Side-chain changes in a minibinder for a PadR family regulator

The starting design was a 68-residue minibinder of three helices, modelled against a PadR family transcriptional regulator from the Terrabacteria group. Its second and third helices lay across a largely helical face of the target, while its first reached a lysine-rich loop. All structures and binding effects described here were computed, and none should be taken as an experimental result.

Target sequence: MTTKILKLTPLTEATYYTLLALNEPLHGYGIIKKVEEMTSGRLILAAGTLYGVLTSLQKYQLIELDHEEEDNKKKKVYRITPLGRDLLDYELRRLEEMVANGKRGVSK

Starting binder sequence: SPNHMTEAEFDDLLEKTRSKDNRDKFIFIWNALQDADDPKLKPIIRKQLLDFAKELRPIAIREGLMDQ

This is the structural model for those sequences.
Amino acid sequence: MTTKILKLTPLTEATYYTLLALNEPLHGYGIIKKVEEMTSGRLILAAGTLYGVLTSLQKYQLIELDHEEEDNKKKKVYRITPLGRDLLDYELRRLEEMVANGKRGVSK
Amino acid sequence: SPNHMTEAEFDDLLEKTRSKDNRDKFIFIWNALQDADDPKLKPIIRKQLLDFAKELRPIAIREGLMDQ
Repeated sequence: MTTKILKLTPLTEATYYTLLALNEPLHGYGIIKKVEEMTSGRLILAAGTLYGVLTSLQKYQLIELDHEEEDNKKKKVYRITPLGRDLLDYELRRLEEMVANGKRGVSK
Repeated sequence: SPNHMTEAEFDDLLEKTRSKDNRDKFIFIWNALQDADDPKLKPIIRKQLLDFAKELRPIAIREGLMDQ
């Protein structure tokens, strides 16, 4: 994973959960629904925010177009790339360290 | 509003839209609203989709793509 990709960390929650949701191929609405479900209603992605996140993630090849549906207007379906998964794994390790340290500090 | 727009009206909008980025935004939200046209969906999810569509309306009017 290149230095350029590592500079994207720490990820926003919007970016983190969008990448995580795209472990399966999803379109825009499907991502919003999946993230809401994963967070038990806490995180509702605004459509404009998600559009910007998807544009950025494609730019850095962290996600890719899985296919375009032949329904009206060629709905774009996205999926995570191996590089995107590497970034998620890196971020997860960082978050695990924060949680471990936080539990020790808060328990006192 | 995209929620009240016919498919033919939307096709006309897309054909007239000059900016690729604006066209992509219109397609994104139109498809999302079609998928979200389900009364079982949480109203908050549908509302934020409609809010984005409302944000795009001035762009469409400024480009002469639709009436106010």

Binder F28 sat among target G28, A47, L50, Y51 and L54, and binder D35 met target H27, Y29 and K75. Each mutant was built on, and compared with, the best design so far, called the reference. Mutations always refer to the binder.

The first mutant, K25→R, F28→H, I45→T and L49→K, was a much poorer predicted binder. In helix 2, K25 had rested against target Y51 and F28 had occupied its mostly nonpolar patch; in helix 3, I45 had touched target E36 and I44, with L49 only grazing the surface. The mutant could not be placed reliably. Making three hydrophobic side chains polar at once may have weakened both interface and fold.

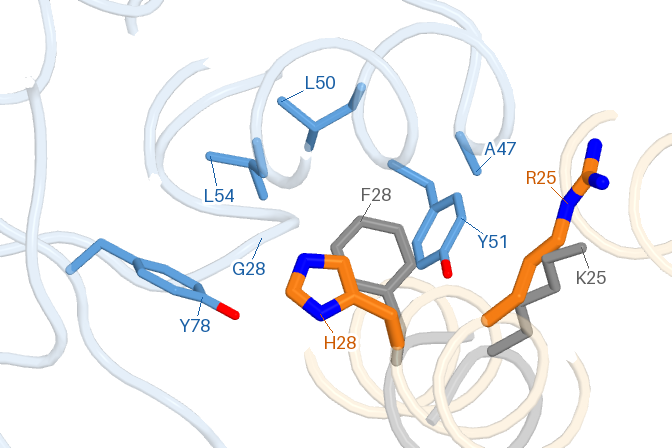
F28→H and K25→R beside target A47, L50, Y51 and L54, with old side chains in gray, new ones in orange and target residues in blue. Here and below, any dashes link polar atoms that lie close in one sampled model; the text follows the consensus of the predictions, so the two can differ.

Combining D11→S, D35→S and I44→M also gave a far poorer predicted binder, with no dependable binding geometry. D11 in helix 1 and D35 in helix 2 had formed salt bridges with target K73 and K75, and binder I44 had packed against the target's own I44. Serine is short and uncharged, so lost attraction to the lysines was a plausible cause.

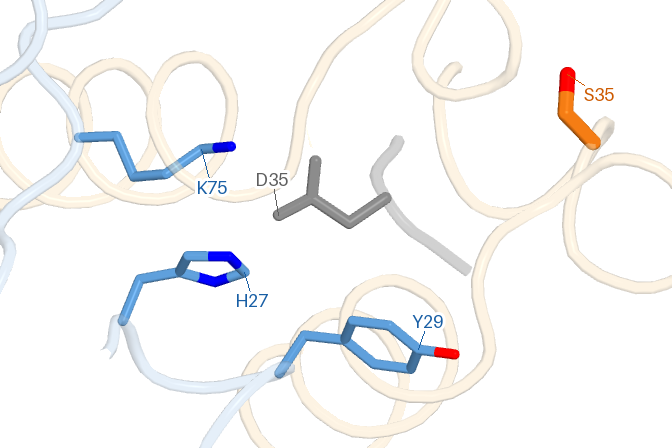
D35→S laid onto the reference pose, near target H27, Y29 and K75.

With F28→M and A36→D, the design was again a much poorer predicted binder, and its position on the target was uncertain. Flexible methionine replaced the ring beside target L50, Y51 and L54, while aspartate put a charge where loop residue A36 had touched target Y29. Either could have been responsible.

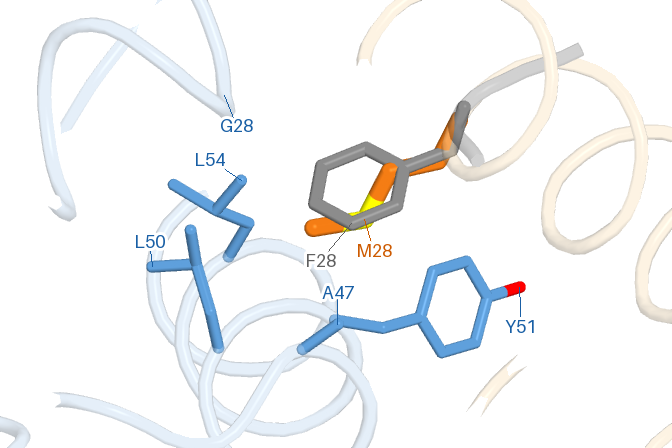
F28→M beside target G28, A47, L50, Y51 and L54.

E7→Y, N31→D and Q48→I together made a far poorer predicted binder. E7 had paired with target K73, N31 had lain against target K75, and Q48 in helix 3 had hydrogen-bonded to the backbone of target L45 and A47. No trustworthy complex emerged, but tyrosine cannot keep such a salt bridge, nor can an isoleucine side chain make hydrogen bonds.

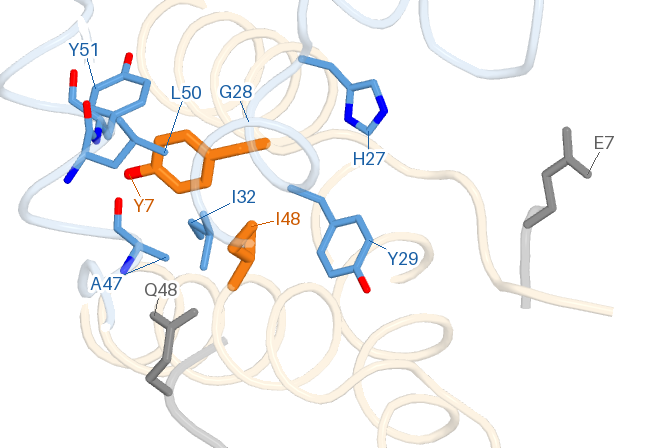
Q48→I and E7→Y laid onto the reference pose, with target Y29, I32, A47 and Y51.

The mutant carrying F10→I, K20→P and D24→E was a better predicted binder and became the reference. In helix 2, E24 kept the aspartate's packing on target Y51 and salt bridge with target K76, while proline removed a positive charge that had sat near that same lysine. I10 gave up the phenylalanine's contact with target K73. Elsewhere, binder D37 gained hydrogen bonds to target Y29 and a salt bridge with target K33, although binder E7 and K42 lost their salt bridges. Relieved repulsion and the new loop contacts may have outweighed those losses.

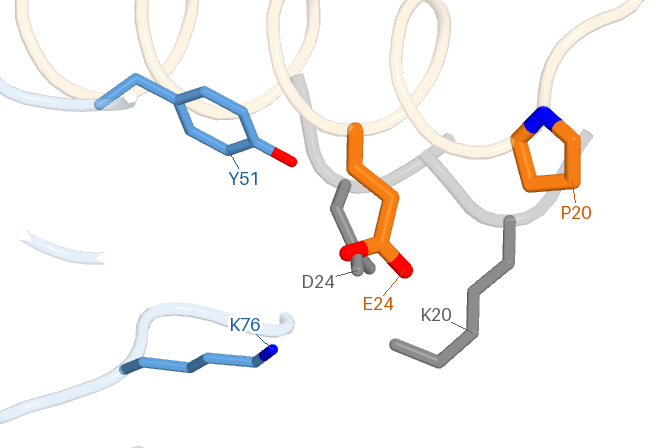
D24→E and K20→P near target Y51 and K76.

D21→Y with D35→L produced a much poorer predicted binder. Position 21 only brushed target Y51 with either side chain. At position 35, leucine still touched target Y29 but lost the hydrogen bond to target H27 and the salt bridge with target K75. Contacts gained elsewhere, including a restored bridge from binder K42 to target E36, apparently did not compensate, suggesting that this polar corner favored a carboxylate.

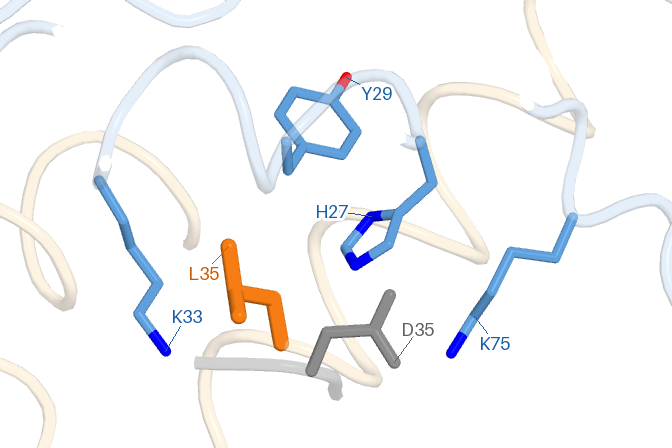
D35→L among target H27, Y29, K33 and K75.

The pair F28→T and L33→D yielded a better predicted binder, and both mutations were carried forward. Of the phenylalanine's partners, threonine kept only target Y51, while neighboring binder I29 came to rest on target G48. Position 33, also in helix 2, made no lasting contact before or after. The contacts did not explain the gain, but the result showed that a ring at position 28 was dispensable in this background.

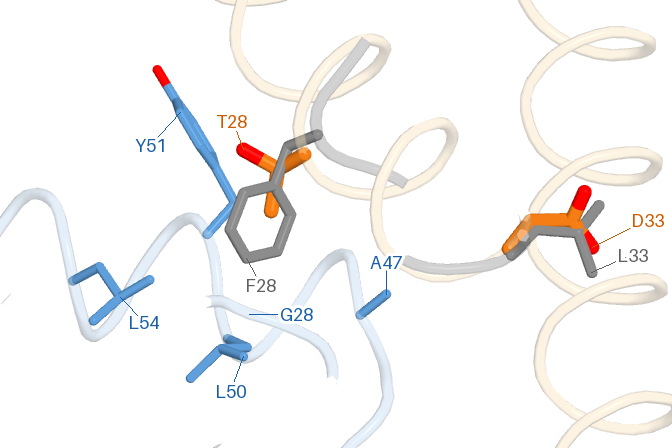
F28→T and L33→D, with target G28, A47, L50, Y51 and L54.

A far poorer predicted binder resulted from E24→K, I45→V and Q48→T. Lysine reversed the charge that had paired with target K76. In helix 3, valine shortened a side chain lying on target Y29 and I32, and threonine probably lacked glutamine's reach to the backbone of target A47. With no reliable placement, these remained inferences from the old contacts.

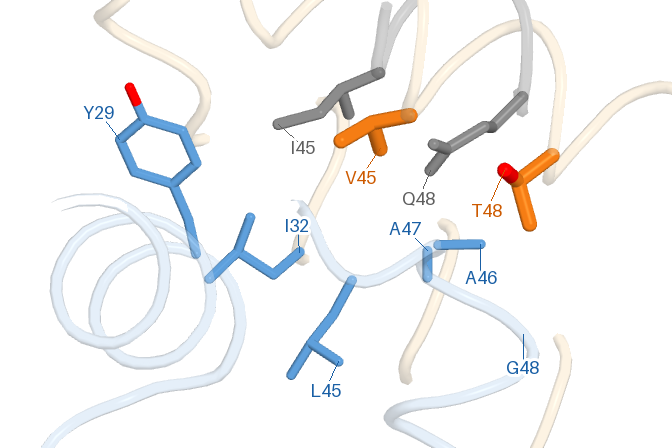
Q48→T and I45→V near target Y29, I32, A46 and A47.

Introducing L14→E, I29→F and N31→Q made the design a much poorer predicted binder, without a well-defined bound position. L14 in helix 1 had touched target K73, I29 had fitted against target A47 and G48, and N31 had hydrogen-bonded to the backbone of target N72. The larger side chains at 29 and 31 may have disturbed these close fits.

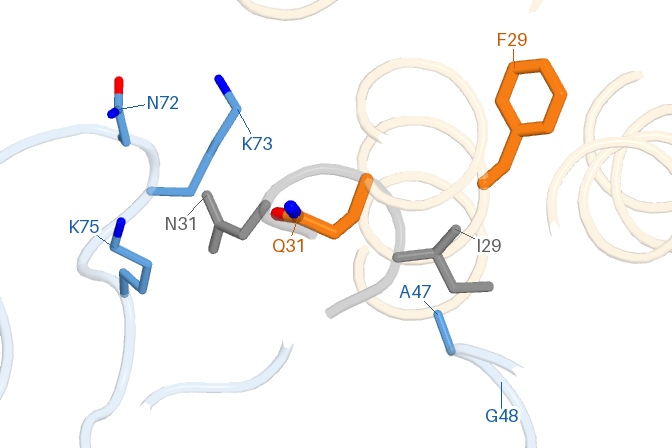
N31→Q and I29→F laid onto the reference pose, near target A47, G48, N72 and K75.

The mutant with E24→K, A32→I and D38→W was likewise a far poorer predicted binder, and could not be docked convincingly. Besides repeating the charge reversal near target K76, it added bulk at two positions touching target Y29: A32 by packing and loop residue D38 through its backbone. Removing the negative charge of D38 from beside target E36 was not enough to offset the rest.

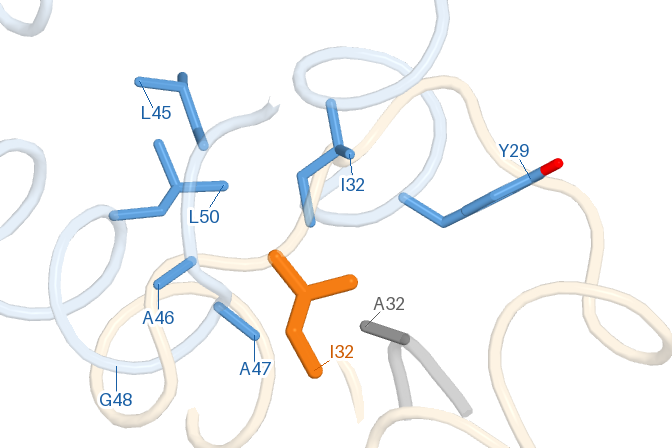
A32→I laid onto the reference pose, near target Y29, I32 and A47.

I29→V, D37→T, L41→Y and I44→L gave a much poorer predicted binder whose placement was unresolved. Threonine could not preserve the salt bridge from D37 to target K33, and tyrosine enlarged a helix 3 residue nestled among target Y29, K33 and I44. The subtler mutations reshaped side chains that had touched target A47, G48 and I44. No single cause could be separated.

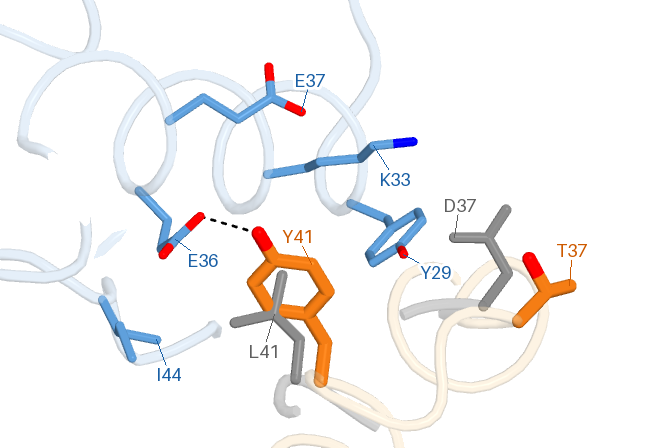
L41→Y and D37→T near target Y29, K33, E36 and I44.

Together, E15→L, K25→Q and L41→F made a far poorer predicted binder. Leucine abolished a salt bridge from helix 1 to target K73, and glutamine kept target Y51 but lost target G48. F41 touched more of the target than leucine had, adding I32 and E36, yet binder A32 lost target Y29 and binder D37 lost its bridge to target K33. The ring may have displaced its neighbors; its wider contact did not bring a better prediction.

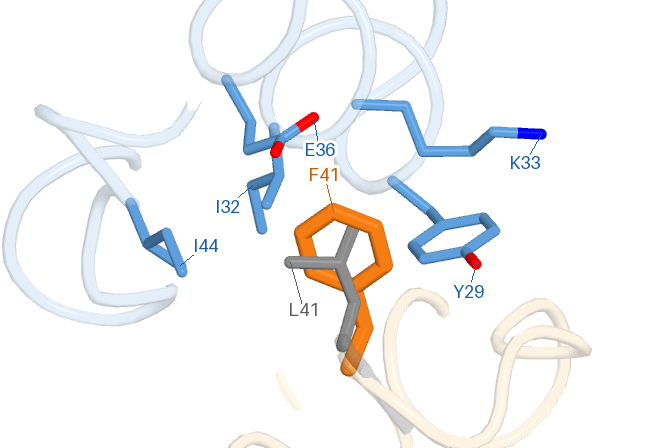
L41→F among target Y29, I32, K33, E36 and I44.

L14→F, I29→K and A36→M led to a much poorer predicted binder, with no credible arrangement of the two chains. Larger side chains replaced those touching target K73 and Y29, and lysine brought a charge to the nonpolar contact with target A47 and G48. Crowding or the cost of burying that charge could have contributed.

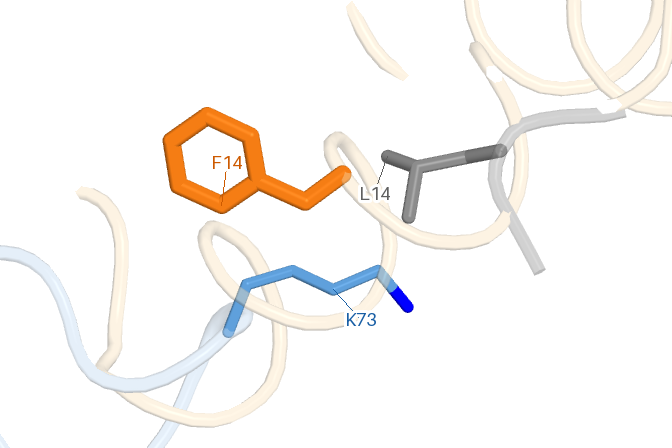
L14→F laid onto the reference pose, beside target K73.

Combining I10→F, T28→F, A32→V and P58→A gave a better predicted binder, which became the new reference. The first two mutations restored the starting phenylalanines: F10 again lay on target K73, and F28 extended beyond target Y51 to G28, L50 and L54. V32 kept alanine's contact with target Y29 and added target G28, while position 58 in helix 3 stayed off the interface. Binder E24 gained a hydrogen bond to target Y51 but lost its bridge to target K76. Fuller nonpolar packing was a likely benefit, though no mutation could be credited alone.

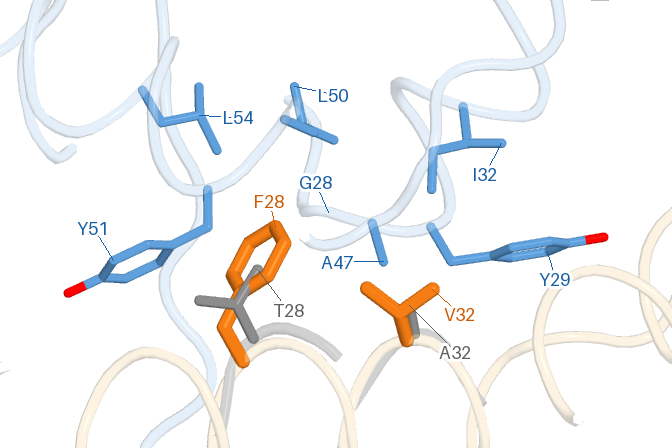
T28→F and A32→V beside target G28, Y29, L50, Y51 and L54.

The mutant F28→R, D37→I and D38→S was a far poorer predicted binder and could not be positioned with confidence. Arginine put a charge where the ring had met target L50 and L54. In the loop, isoleucine removed the carboxylate that had engaged target Y29 and K33, and dropping the like charge between D38 and target E36 again failed to compensate.

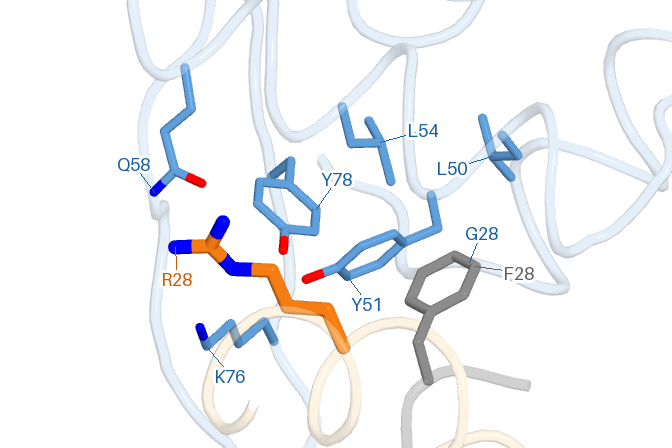
F28→R laid onto the reference pose, near target L50, Y51, L54 and K76.

F28→V, N31→L, D35→I and D38→N also produced a much poorer predicted binder, lacking a reliable bound structure. Valine shrank the side chain on the target's L50 and L54 patch, leucine replaced an amide beside target K73, and asparagine neutralized D38. Since similarly small threonine had been tolerated at 28, losing the polar contacts of D35 with target H27 and K75 was perhaps the stronger suspect.

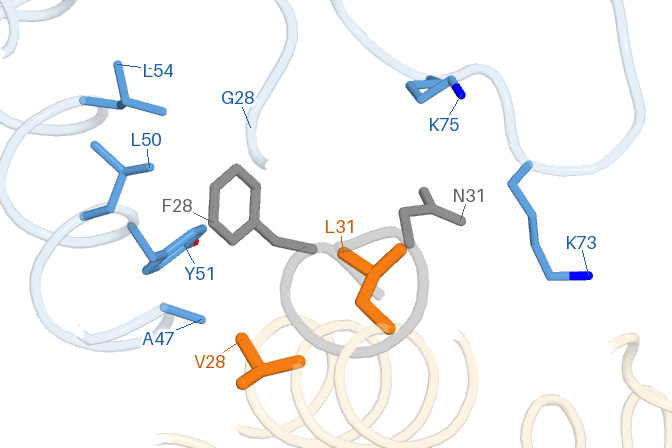
F28→V and N31→L laid onto the reference pose, near target L50, Y51, K73 and K75.

The best design overall differed from the start by K20→P, D24→E, A32→V, L33→D and P58→A. It was a far better predicted binder than the starting design, with a confidently modelled interface.

Final binder sequence: SPNHMTEAEFDDLLEKTRSPDNREKFIFIWNVDQDADDPKLKPIIRKQLLDFAKELRAIAIREGLMDQ

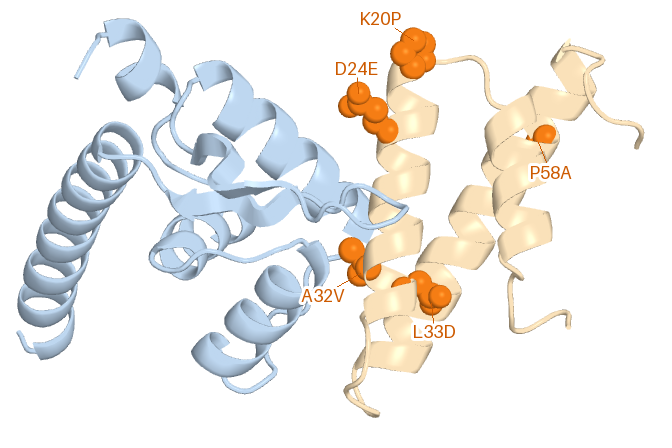
The whole final complex, with the target in pale blue, the binder in pale orange and side chains that differ from the start as orange spheres.

Because mutations always came in groups, the preferences at individual positions were tentative. The predictions favored a nonpolar center: binder F28 against target L50, Y51 and L54, although threonine could serve; I29 by target A47; and compact V32 with aliphatic L41 and I45 around target Y29. Around this center they favored polar partners for the target: binder D35 for H27 and K75, D37 for Y29 and K33, E24 for Y51, N31 beside the K73 loop, and Q48 for the backbone of A47. Mutants that removed the carboxylate at 35 or 37, placed lysine at 24, introduced a positive charge at 28 or 29, or put an aromatic ring at 41 were all poorer predicted binders, making these the changes to avoid.